The site on this single-stranded DNA-binding protein from an Erysipelotrichia bacterium poses a mixed chemical problem. A glutamate-rich strand and loop lie beside exposed aromatic rings and a few basic side chains, so a binder has to cover nonpolar surface without burying charges that have no partner. The binder here is an antibody Fv.

Target: MISDIVVTGTLGKKINSYLRELIIENFNNLTAKKENFIIPIADWFKNENGKFHNLKEGTFVFIRGRIESEAEIGLYVVAETLEIYSYGHVSSM

Starting design: VH: EVQLAESGGGLVQPGGSLRLSCAASGFTLSQYTMHWVRQVTGNGLEWVSTIRASGDTYYSDSVKGRFTVSRENAKNALFLQINGLRAGDTAVYYCARFRVLSAIALDLWGRGTLVTVSS VL: DIQMTQSPSSLSASLGDRVTITCRASQTIDSYLNWYQQKPGKAPKLLIYGASSLHIGVPSRFSGSGSGTDFTLTISSLQPEDFATYYCQQNYNPFILTFGQGTRLEIK

Modelled complex:
Amino acid sequence: MISDIVVTGTLGKKINSYLRELIIENFNNLTAKKENFIIPIADWFKNENGKFHNLKEGTFVFIRGRIESEAEIGLYVVAETLEIYSYGHVSSM
Amino acid sequence: EVQLAESGGGLVQPGGSLRLSCAASGFTLSQYTMHWVRQVTGNGLEWVSTIRASGDTYYSDSVKGRFTVSRENAKNALFLQINGLRAGDTAVYYCARFRVLSAIALDLWGRGTLVTVSS
Amino acid sequence: DIQMTQSPSSLSASLGDRVTITCRASQTIDSYLNWYQQKPGKAPKLLIYGASSLHIGVPSRFSGSGSGTDFTLTISSLQPEDFATYYCQQNYNPFILTFGQGTRLEIK
Repeated sequence: MISDIVVTGTLGKKINSYLRELIIENFNNLTAKKENFIIPIADWFKNENGKFHNLKEGTFVFIRGRIESEAEIGLYVVAETLEIYSYGHVSSM
Repeated sequence: EVQLAESGGGLVQPGGSLRLSCAASGFTLSQYTMHWVRQVTGNGLEWVSTIRASGDTYYSDSVKGRFTVSRENAKNALFLQINGLRAGDTAVYYCARFRVLSAIALDLWGRGTLVTVSS
Repeated sequence: DIQMTQSPSSLSASLGDRVTITCRASQTIDSYLNWYQQKPGKAPKLLIYGASSLHIGVPSRFSGSGSGTDFTLTISSLQPEDFATYYCQQNYNPFILTFGQGTRLEIK
């Protein structure tokens, strides 16, 4: 009934005023290669004058939230808390 | 055919209550975010309430604590319980379907139901 | 709250005229603005979403432009069925909506 999701990834494009792309890098054991996949995340909480909505593409985030379903979207992640991780994860690659 | 139809309006005394209904056909109402919007005769549109597909609800400050939005999935219907009615609540009440991905707008409206609050 | 102010409040125009209606937001709303048309005794109809995208079935004489705080609805050649009231509506917050006060477009 209640979902509790922890996901980390890189913010992608704004889809609209409600949704953004979250880019998650995953390792594919079958191909032995890194693969990216994209999940929609809700950007509706305009806390602190829309800070989440206005974060730049490429920002690494930790998200805790829940799974919801809405027509057109299907399943997506609704962020209840979001943390910006700016130096411990900033790629040296 | 995709439609919304409101009902339950009528004449009521100040302090009274009504239960407004919104029947959906041609789509599953519980899968969409739905809004109530009202319009005082000769005036503009005022947002009243929202219920998300998740069941989360939002209310304008003018109705908070007096109005309750809900839905009944078995009836494919949206409801607005309106209590403590005042003269300022006299309006045509519309239900509307909100799109969250394609248009992100109110793309489907009912024809409205009139609520009149008189002394 | 995000306040939406429309100008003018009313407008008289002749058939074939080019008509422009403006909407200003009290803060930036990027391009998250919709336009609705409402004829007397009828429910509103969606015309334009995302500031400039035409809703399906809307004639191409309607267009929208703007971003940030200033937005414009234009009818390039006014037709008899275009006499109505027009509302802008922000969806910067998609679950707490605000509308402009409306612009009545009347026949001259």

Numbering runs sequentially along each chain. Every structure and binding outcome here is a prediction from a modelled interface, not a measurement.

At the outset, the heavy chain surrounds the target's acidic stretch: heavy-chain R52 pairs with E68, T33 hydrogen-bonds to E70, and R99 pairs with E72. The light chain lies across target S17, Y18, W44 and K46. Each mutant is made from the best design so far, the parent sequence.

## Heavy-chain Q31R/Y58F/V100I

Q31 in CDR-H1 shares a backbone hydrogen bond with target A71, and Y58 in CDR-H2 only grazes target W44. V100 in CDR-H3 rests against target E70 and I73, with backbone hydrogen bonds to N16 and E72. This mutant is predicted to bind more avidly than the starting design, and it becomes the parent sequence.

R31 adds packing against target A71, F58 settles on target F45, and I100 extends to target Y18, although the light chain loses some contact with K46 and W44. Better nonpolar coverage may explain the gain, but no single mutation can take the credit.

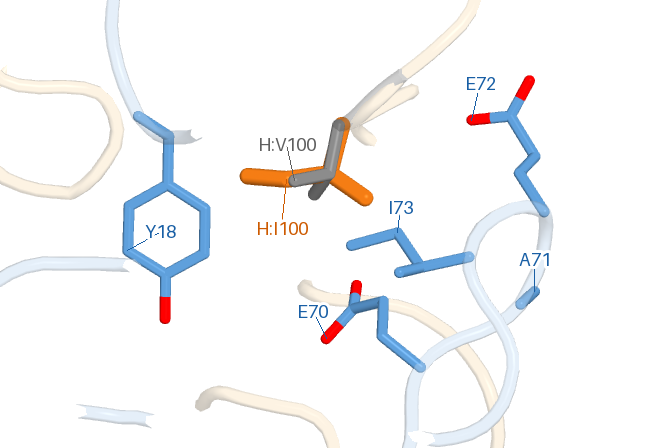
Heavy-chain V100I, with the old side chain gray, the new one orange, and target Y18, E70, E72 and I73 blue. Only one of the repeated predictions is pictured each time, with dashes for its possible hydrogen bonds; only those that persist from model to model count as bonds in the text.

## Light-chain Y32D/N93H

Y32 in CDR-L1 lies against target N16 and S17, hydrogen-bonding to the N16 backbone and to H53. N93 in CDR-L3 hardly reaches target F45. Predicted binding after these mutations improves, and both are carried forward.

D32 hydrogen-bonds to target S17 and forms a salt bridge with K46, as light-chain D30 now does too. H93 rests on target F45. Pairing the lysine and covering the ring could each help, apparently outweighing the contacts heavy-chain R52 loses with target Y18 and W44.

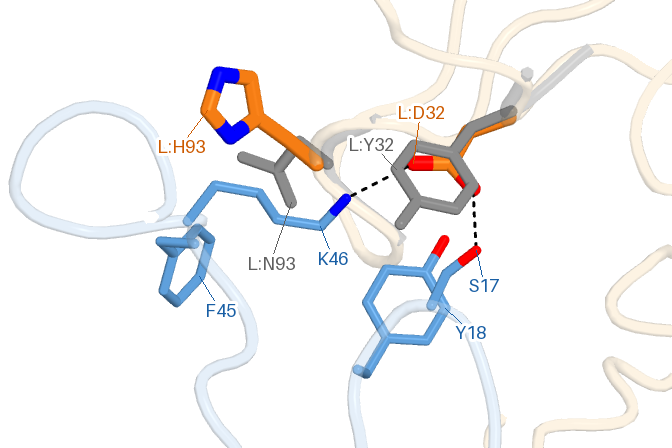
Light-chain Y32D/N93H beside target S17, Y18, F45 and K46, with the old binder laid onto the new pose.

## Heavy-chain I100V

I100 now sits against target W44, E70 and I73, and the reversion shortens it by one carbon. In the model this doesn't move binding, so I100 stays.

Valine keeps the same packing and backbone hydrogen bonds, though light-chain N91 loses a hydrogen bond to target Y18. Either β-branched side chain seems to fill this space adequately.

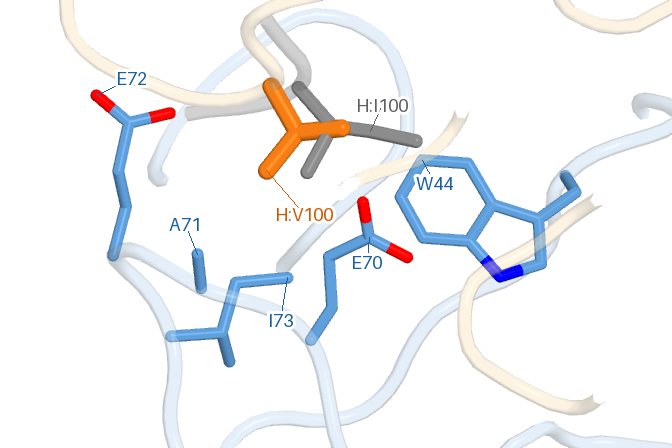
Heavy-chain I100V among target W44, E70, E72 and I73.

## Heavy-chain L101M with light-chain D32N

L101 lies on target E72 and I73, with backbone hydrogen bonds to N16 and E72, while D32 engages target S17 and K46. The mutant is expected to bind less avidly than the parent sequence and is set aside.

M101 gains target I15 but loses the bond to N16. N32 still hydrogen-bonds to target S17, but a neutral amide cannot form the salt bridge. Light-chain D30 also lets go of K46, and packing around target F45 thins. Leaving the lysine unpaired is a plausible cause, though the methionine may contribute.

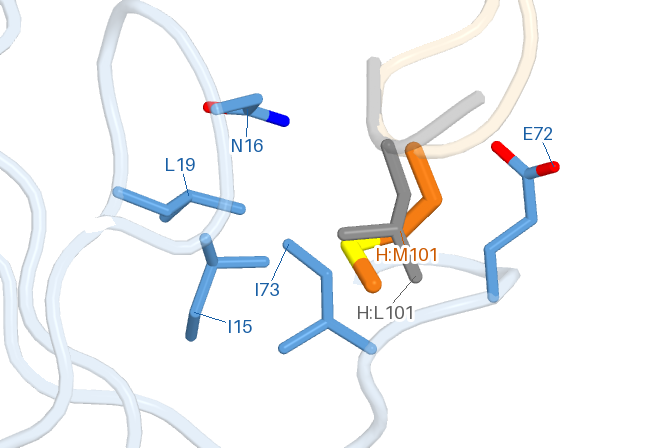
Heavy-chain L101M near target I15, N16, E72 and I73.

## Heavy-chain S54G/F58D

Both positions lie in CDR-H2, S54 against target E68 and F58 against target F45. Computed binding after these mutations is sharply reduced, and neither is kept.

G54 only brushes target S69, D58 finds no steady partner, and light-chain F95 also comes off F45. A short carboxylate is probably a poor replacement for a ring beside phenylalanine, and glycine may loosen the loop as well.

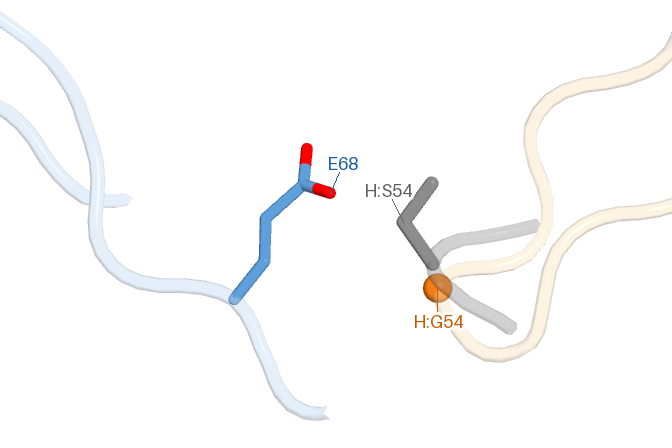
Heavy-chain S54G next to target E68.

## Heavy-chain R31Q/I100L with light-chain D32Y

R31 touches target A71, I100 sits among target W44, E70 and I73, and D32 pairs with target K46. Together the mutations impair predicted binding, so the parent sequence stands.

Q31 retains only its backbone bond. L100 trades target W44 for Y18 and loses its backbone bond to E72. Y32 returns to target N16 and S17, and the light-chain salt bridges to K46 disappear. Once more a loss accompanies removal of D32, although leucine's different branching could also matter.

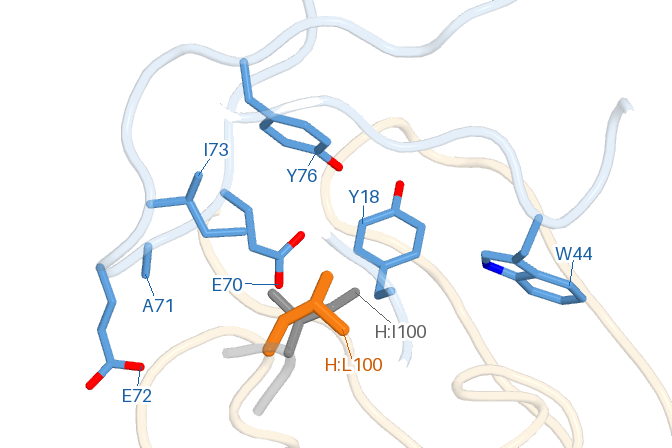
Heavy-chain I100L among target Y18, W44, E70, E72 and I73.

## Heavy-chain T33S/S54D with light-chain Y92G

T33 hydrogen-bonds to target E70, S54 touches target E68, and Y92 leans on target K46. This mutant is predicted to bind far less avidly than the parent sequence and is dropped.

The complex cannot be placed reliably, so there are no new contacts to interpret. On chemistry alone, an aspartate beside target E68 invites repulsion, and the glycine removes a ring that covered K46.

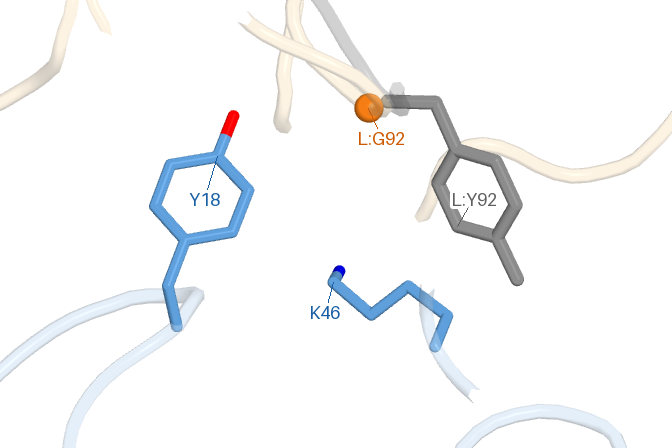
Light-chain Y92G near target Y18 and K46, with the mutant laid onto the parent's pose.

## Light-chain D30W

D30 in CDR-L1 forms a salt bridge with target K46, alongside light-chain D32. Modelled binding after D30W improves, and this mutant becomes the parent sequence.

The indole spreads over target S17, K46, G50 and H53. Light-chain Y92 gains a backbone hydrogen bond to K46, while heavy-chain S54 slips off target E68. Here the gain belongs to one mutation. With D32 still pairing the lysine, a second carboxylate is probably worth less than a broad ring covering the surrounding surface.

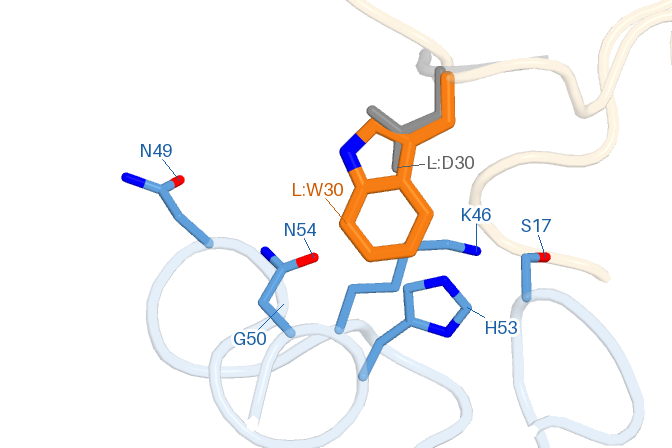
Light-chain D30W with target S17, K46, G50 and H53.

## Heavy-chain F58Y

F58 rests on target F45, and this reversion restores its hydroxyl. Predicted binding hardly moves, and F58 is retained.

Tyrosine meets F45 too, and heavy-chain S54 regains target E68. The shared ring appears to provide the contact, with the hydroxyl making little difference in this background.

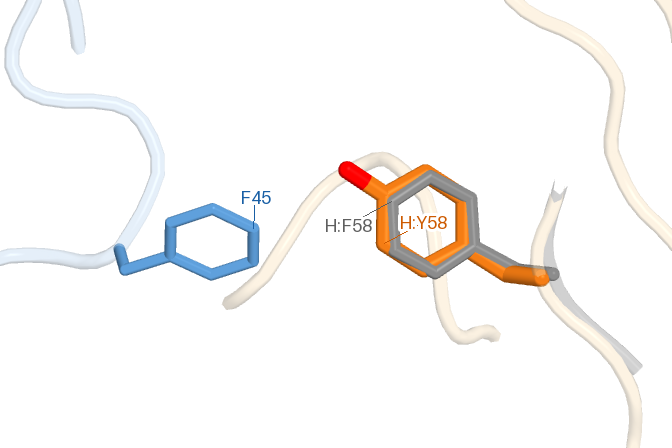
Heavy-chain F58Y beside target F45.

## Heavy-chain L101I

L101 in CDR-H3 lies against target E72 and I73, with a backbone hydrogen bond to E72. The L101I mutant is expected to bind about as well as the parent sequence, which keeps its leucine.

Isoleucine reproduces those contacts, suggesting that this position is insensitive to where the side chain branches.

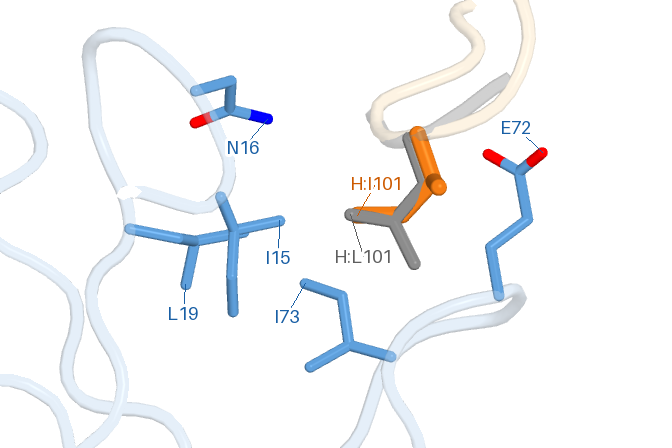
Heavy-chain L101I near target I15, L19, E72 and I73.

## Heavy-chain A53P

A53 in CDR-H2 sits against target E70. Computed binding after A53P is essentially unchanged, so alanine stays.

Proline holds the same contact, and heavy-chain I100 picks up packing with target L19 and E72 to no evident benefit. The loop presumably already has a shape that accommodates proline.

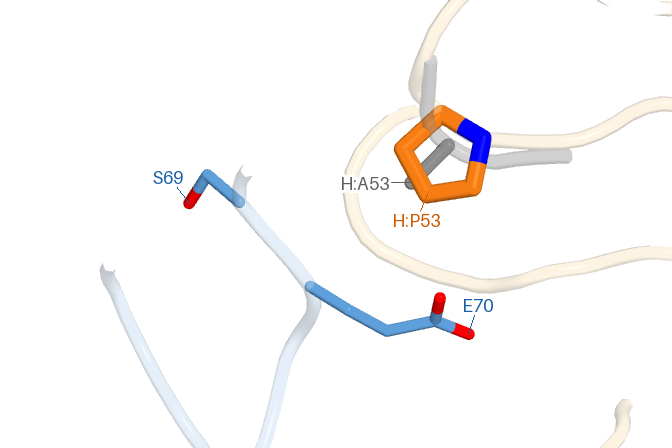
Heavy-chain A53P beside target S69 and E70.

## Heavy-chain Y32V/R52F/R99K

Y32 covers target A71. R52 forms a salt bridge with target E68, close to the like charge of R66, and R99 lies along target E72 and pairs with it. The combination severely impairs predicted binding and is discarded.

V32 falls out of steady contact, and F52 touches target W44 and E68 without offering a charge. K99, though still positive, leaves E72 and merely skims E70, while heavy-chain I100 loses its backbone bond to E72. Stripping these glutamates of their arginine partners is the likely cost, and a salt bridge gained between heavy-chain D56 and target R66 does not rescue the mutant.

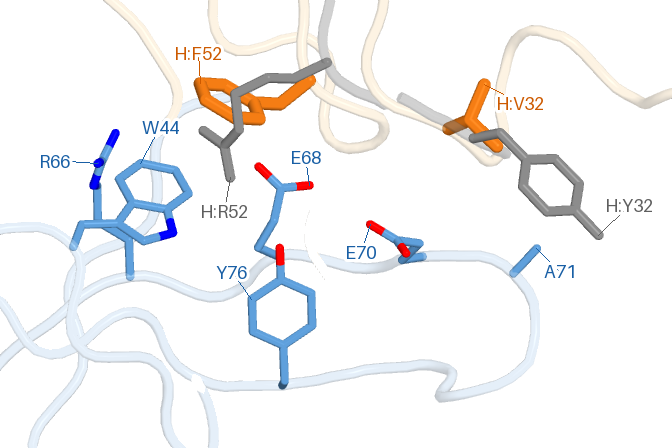
Heavy-chain Y32V/R52F with target W44, R66, E68 and A71.

## Heavy-chain L101F

A ring replaces the leucine that rests on target E72 and I73. The mutant is predicted to bind about as well as the parent sequence and is not adopted.

F101 additionally reaches target I15 and L19 and makes a backbone hydrogen bond to N16. However, heavy-chain positions 100 to 102 lose their backbone bonds to target E72. The extra packing and the lost hydrogen bonds may roughly cancel.

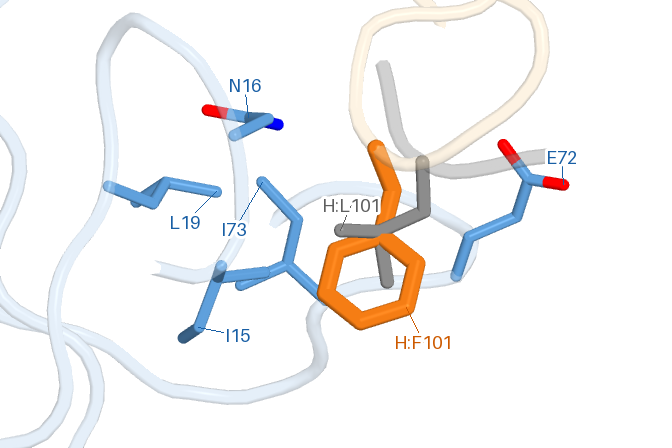
Heavy-chain L101F among target I15, N16, L19, E72 and I73.

## Heavy-chain A53P with light-chain S53N

Heavy-chain A53 touches target E70, whereas light-chain S53 in CDR-L2 has no lasting contact with the target. Modelled binding after the pair is about the same, and neither is carried forward.

Proline again sits on E70, and the asparagine stays out of the interface. Heavy-chain I104 comes away from target N16 and Y18; the contacts don't explain why that costs so little.

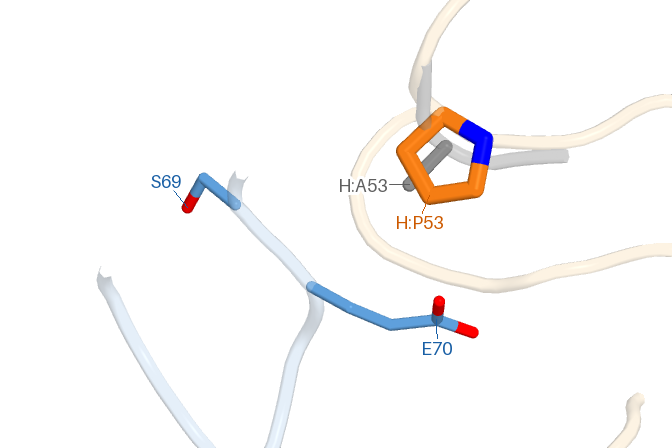
Heavy-chain A53P with target S69 and E70.

## Heavy-chain F58H with light-chain N91A/F95R

F58 lies on target F45. In CDR-L3, N91 has a backbone hydrogen bond with target Y18, and F95 lies on target W44. These mutations greatly weaken predicted binding, leaving the parent sequence in place.

A91 preserves the backbone bond and R95 still meets W44, but H58 loses steady contact, and light-chain W30 lifts off target S17 and K46. Swapping phenylalanines for more polar side chains probably suits this aromatic patch poorly, though their separate effects are unknown.

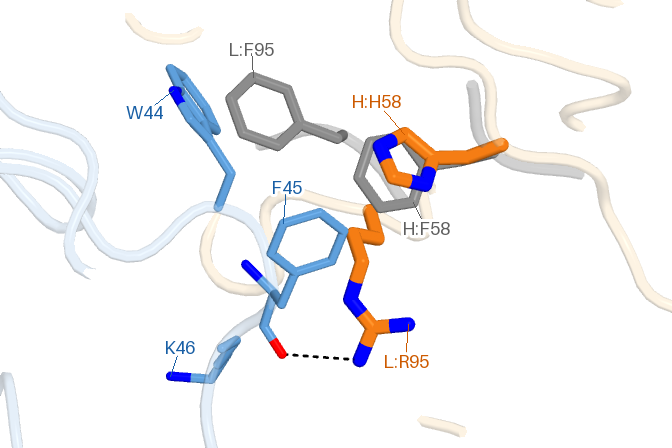
Light-chain F95R and heavy-chain F58H near target W44, F45 and K46, with the old binder laid onto the new pose.

## Heavy-chain R99L/I100V with light-chain N91Y

R99 pairs with target E72, I100 fits against target W44 and I73, and N91 has its backbone bond with target Y18. This mutant is expected to bind much less avidly than the parent sequence and is rejected.

No trustworthy arrangement of the complex emerges. Since I100V alone was tolerated earlier, suspicion falls on removing the arginine's charge, on crowding from the new tyrosine, or on both.

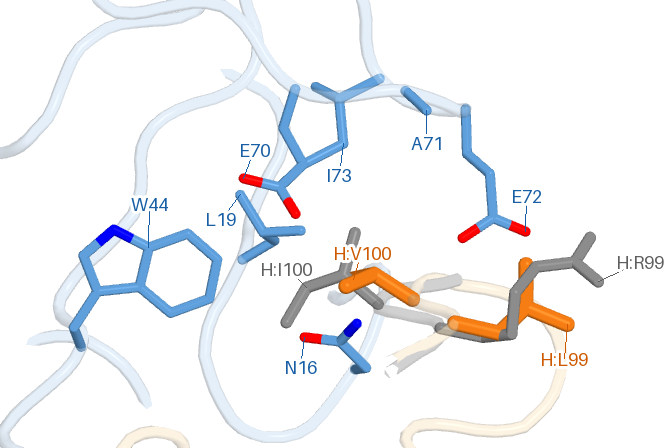
Heavy-chain R99L/I100V near target W44, E70, E72 and I73, with the mutant laid onto the parent's pose.

## Heavy-chain R31W

R31 leans on target A71 and shares a backbone hydrogen bond with it. R31W doesn't appreciably shift computed binding, so arginine remains.

Tryptophan keeps the hydrogen bond and gives up the packing, which suggests that this position works mainly through its backbone.

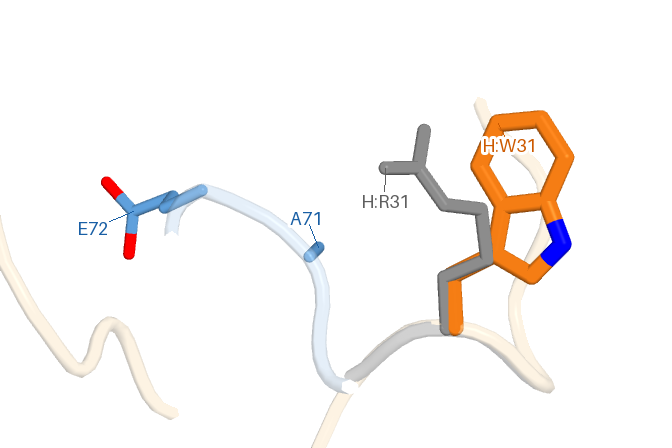
Heavy-chain R31W beside target A71 and E72.

## What the target wants

The best design carries heavy-chain Q31R/Y58F/V100I and light-chain D30W/Y32D/N93H. It is predicted to bind far better than the starting design, and its interface is modelled with confidence.

Final design: VH: EVQLAESGGGLVQPGGSLRLSCAASGFTLSRYTMHWVRQVTGNGLEWVSTIRASGDTFYSDSVKGRFTVSRENAKNALFLQINGLRAGDTAVYYCARFRILSAIALDLWGRGTLVTVSS VL: DIQMTQSPSSLSASLGDRVTITCRASQTIWSDLNWYQQKPGKAPKLLIYGASSLHIGVPSRFSGSGSGTDFTLTISSLQPEDFATYYCQQNYHPFILTFGQGTRLEIK

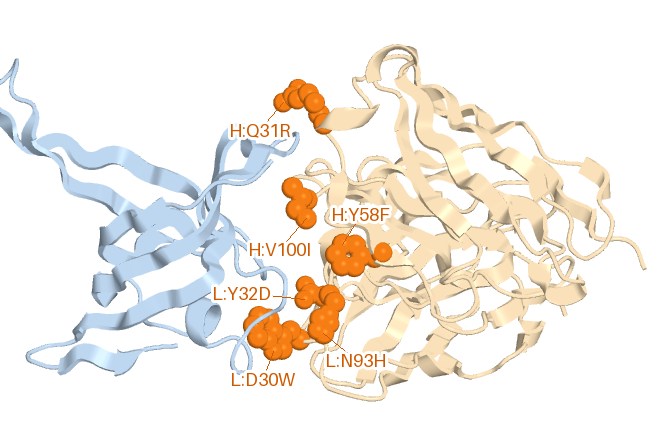
The whole final complex, with the target pale blue, the binder pale orange and the side chains that differ from the start as orange spheres.

Along the acidic stretch, the predictions favor heavy-chain arginines at 52 and 99 opposite target E68 and E72, supported by hydrogen bonds from heavy-chain T33 to E70 and from CDR-H3 to E72. Heavy-chain 100 suits isoleucine or valine, and 101 accepts leucine, isoleucine or phenylalanine. Heavy-chain 31 and 53 also allow some variation.

Over target W44 and F45, the predictions favor rings: phenylalanine or tyrosine at heavy-chain 58, with light-chain H93 and F95 alongside. Around target K46, they favor an aspartate at light-chain 32 to pair the charge and a tryptophan at light-chain 30 to cover the adjoining surface, the only gain traced to a single mutation.

The warnings all come from combined mutations and are less certain for any one position. The predictions argue against replacing heavy-chain R52 or R99, leaving target K46 unpaired, putting an acid next to target E68, or exchanging the phenylalanines on the aromatic patch for polar or charged side chains.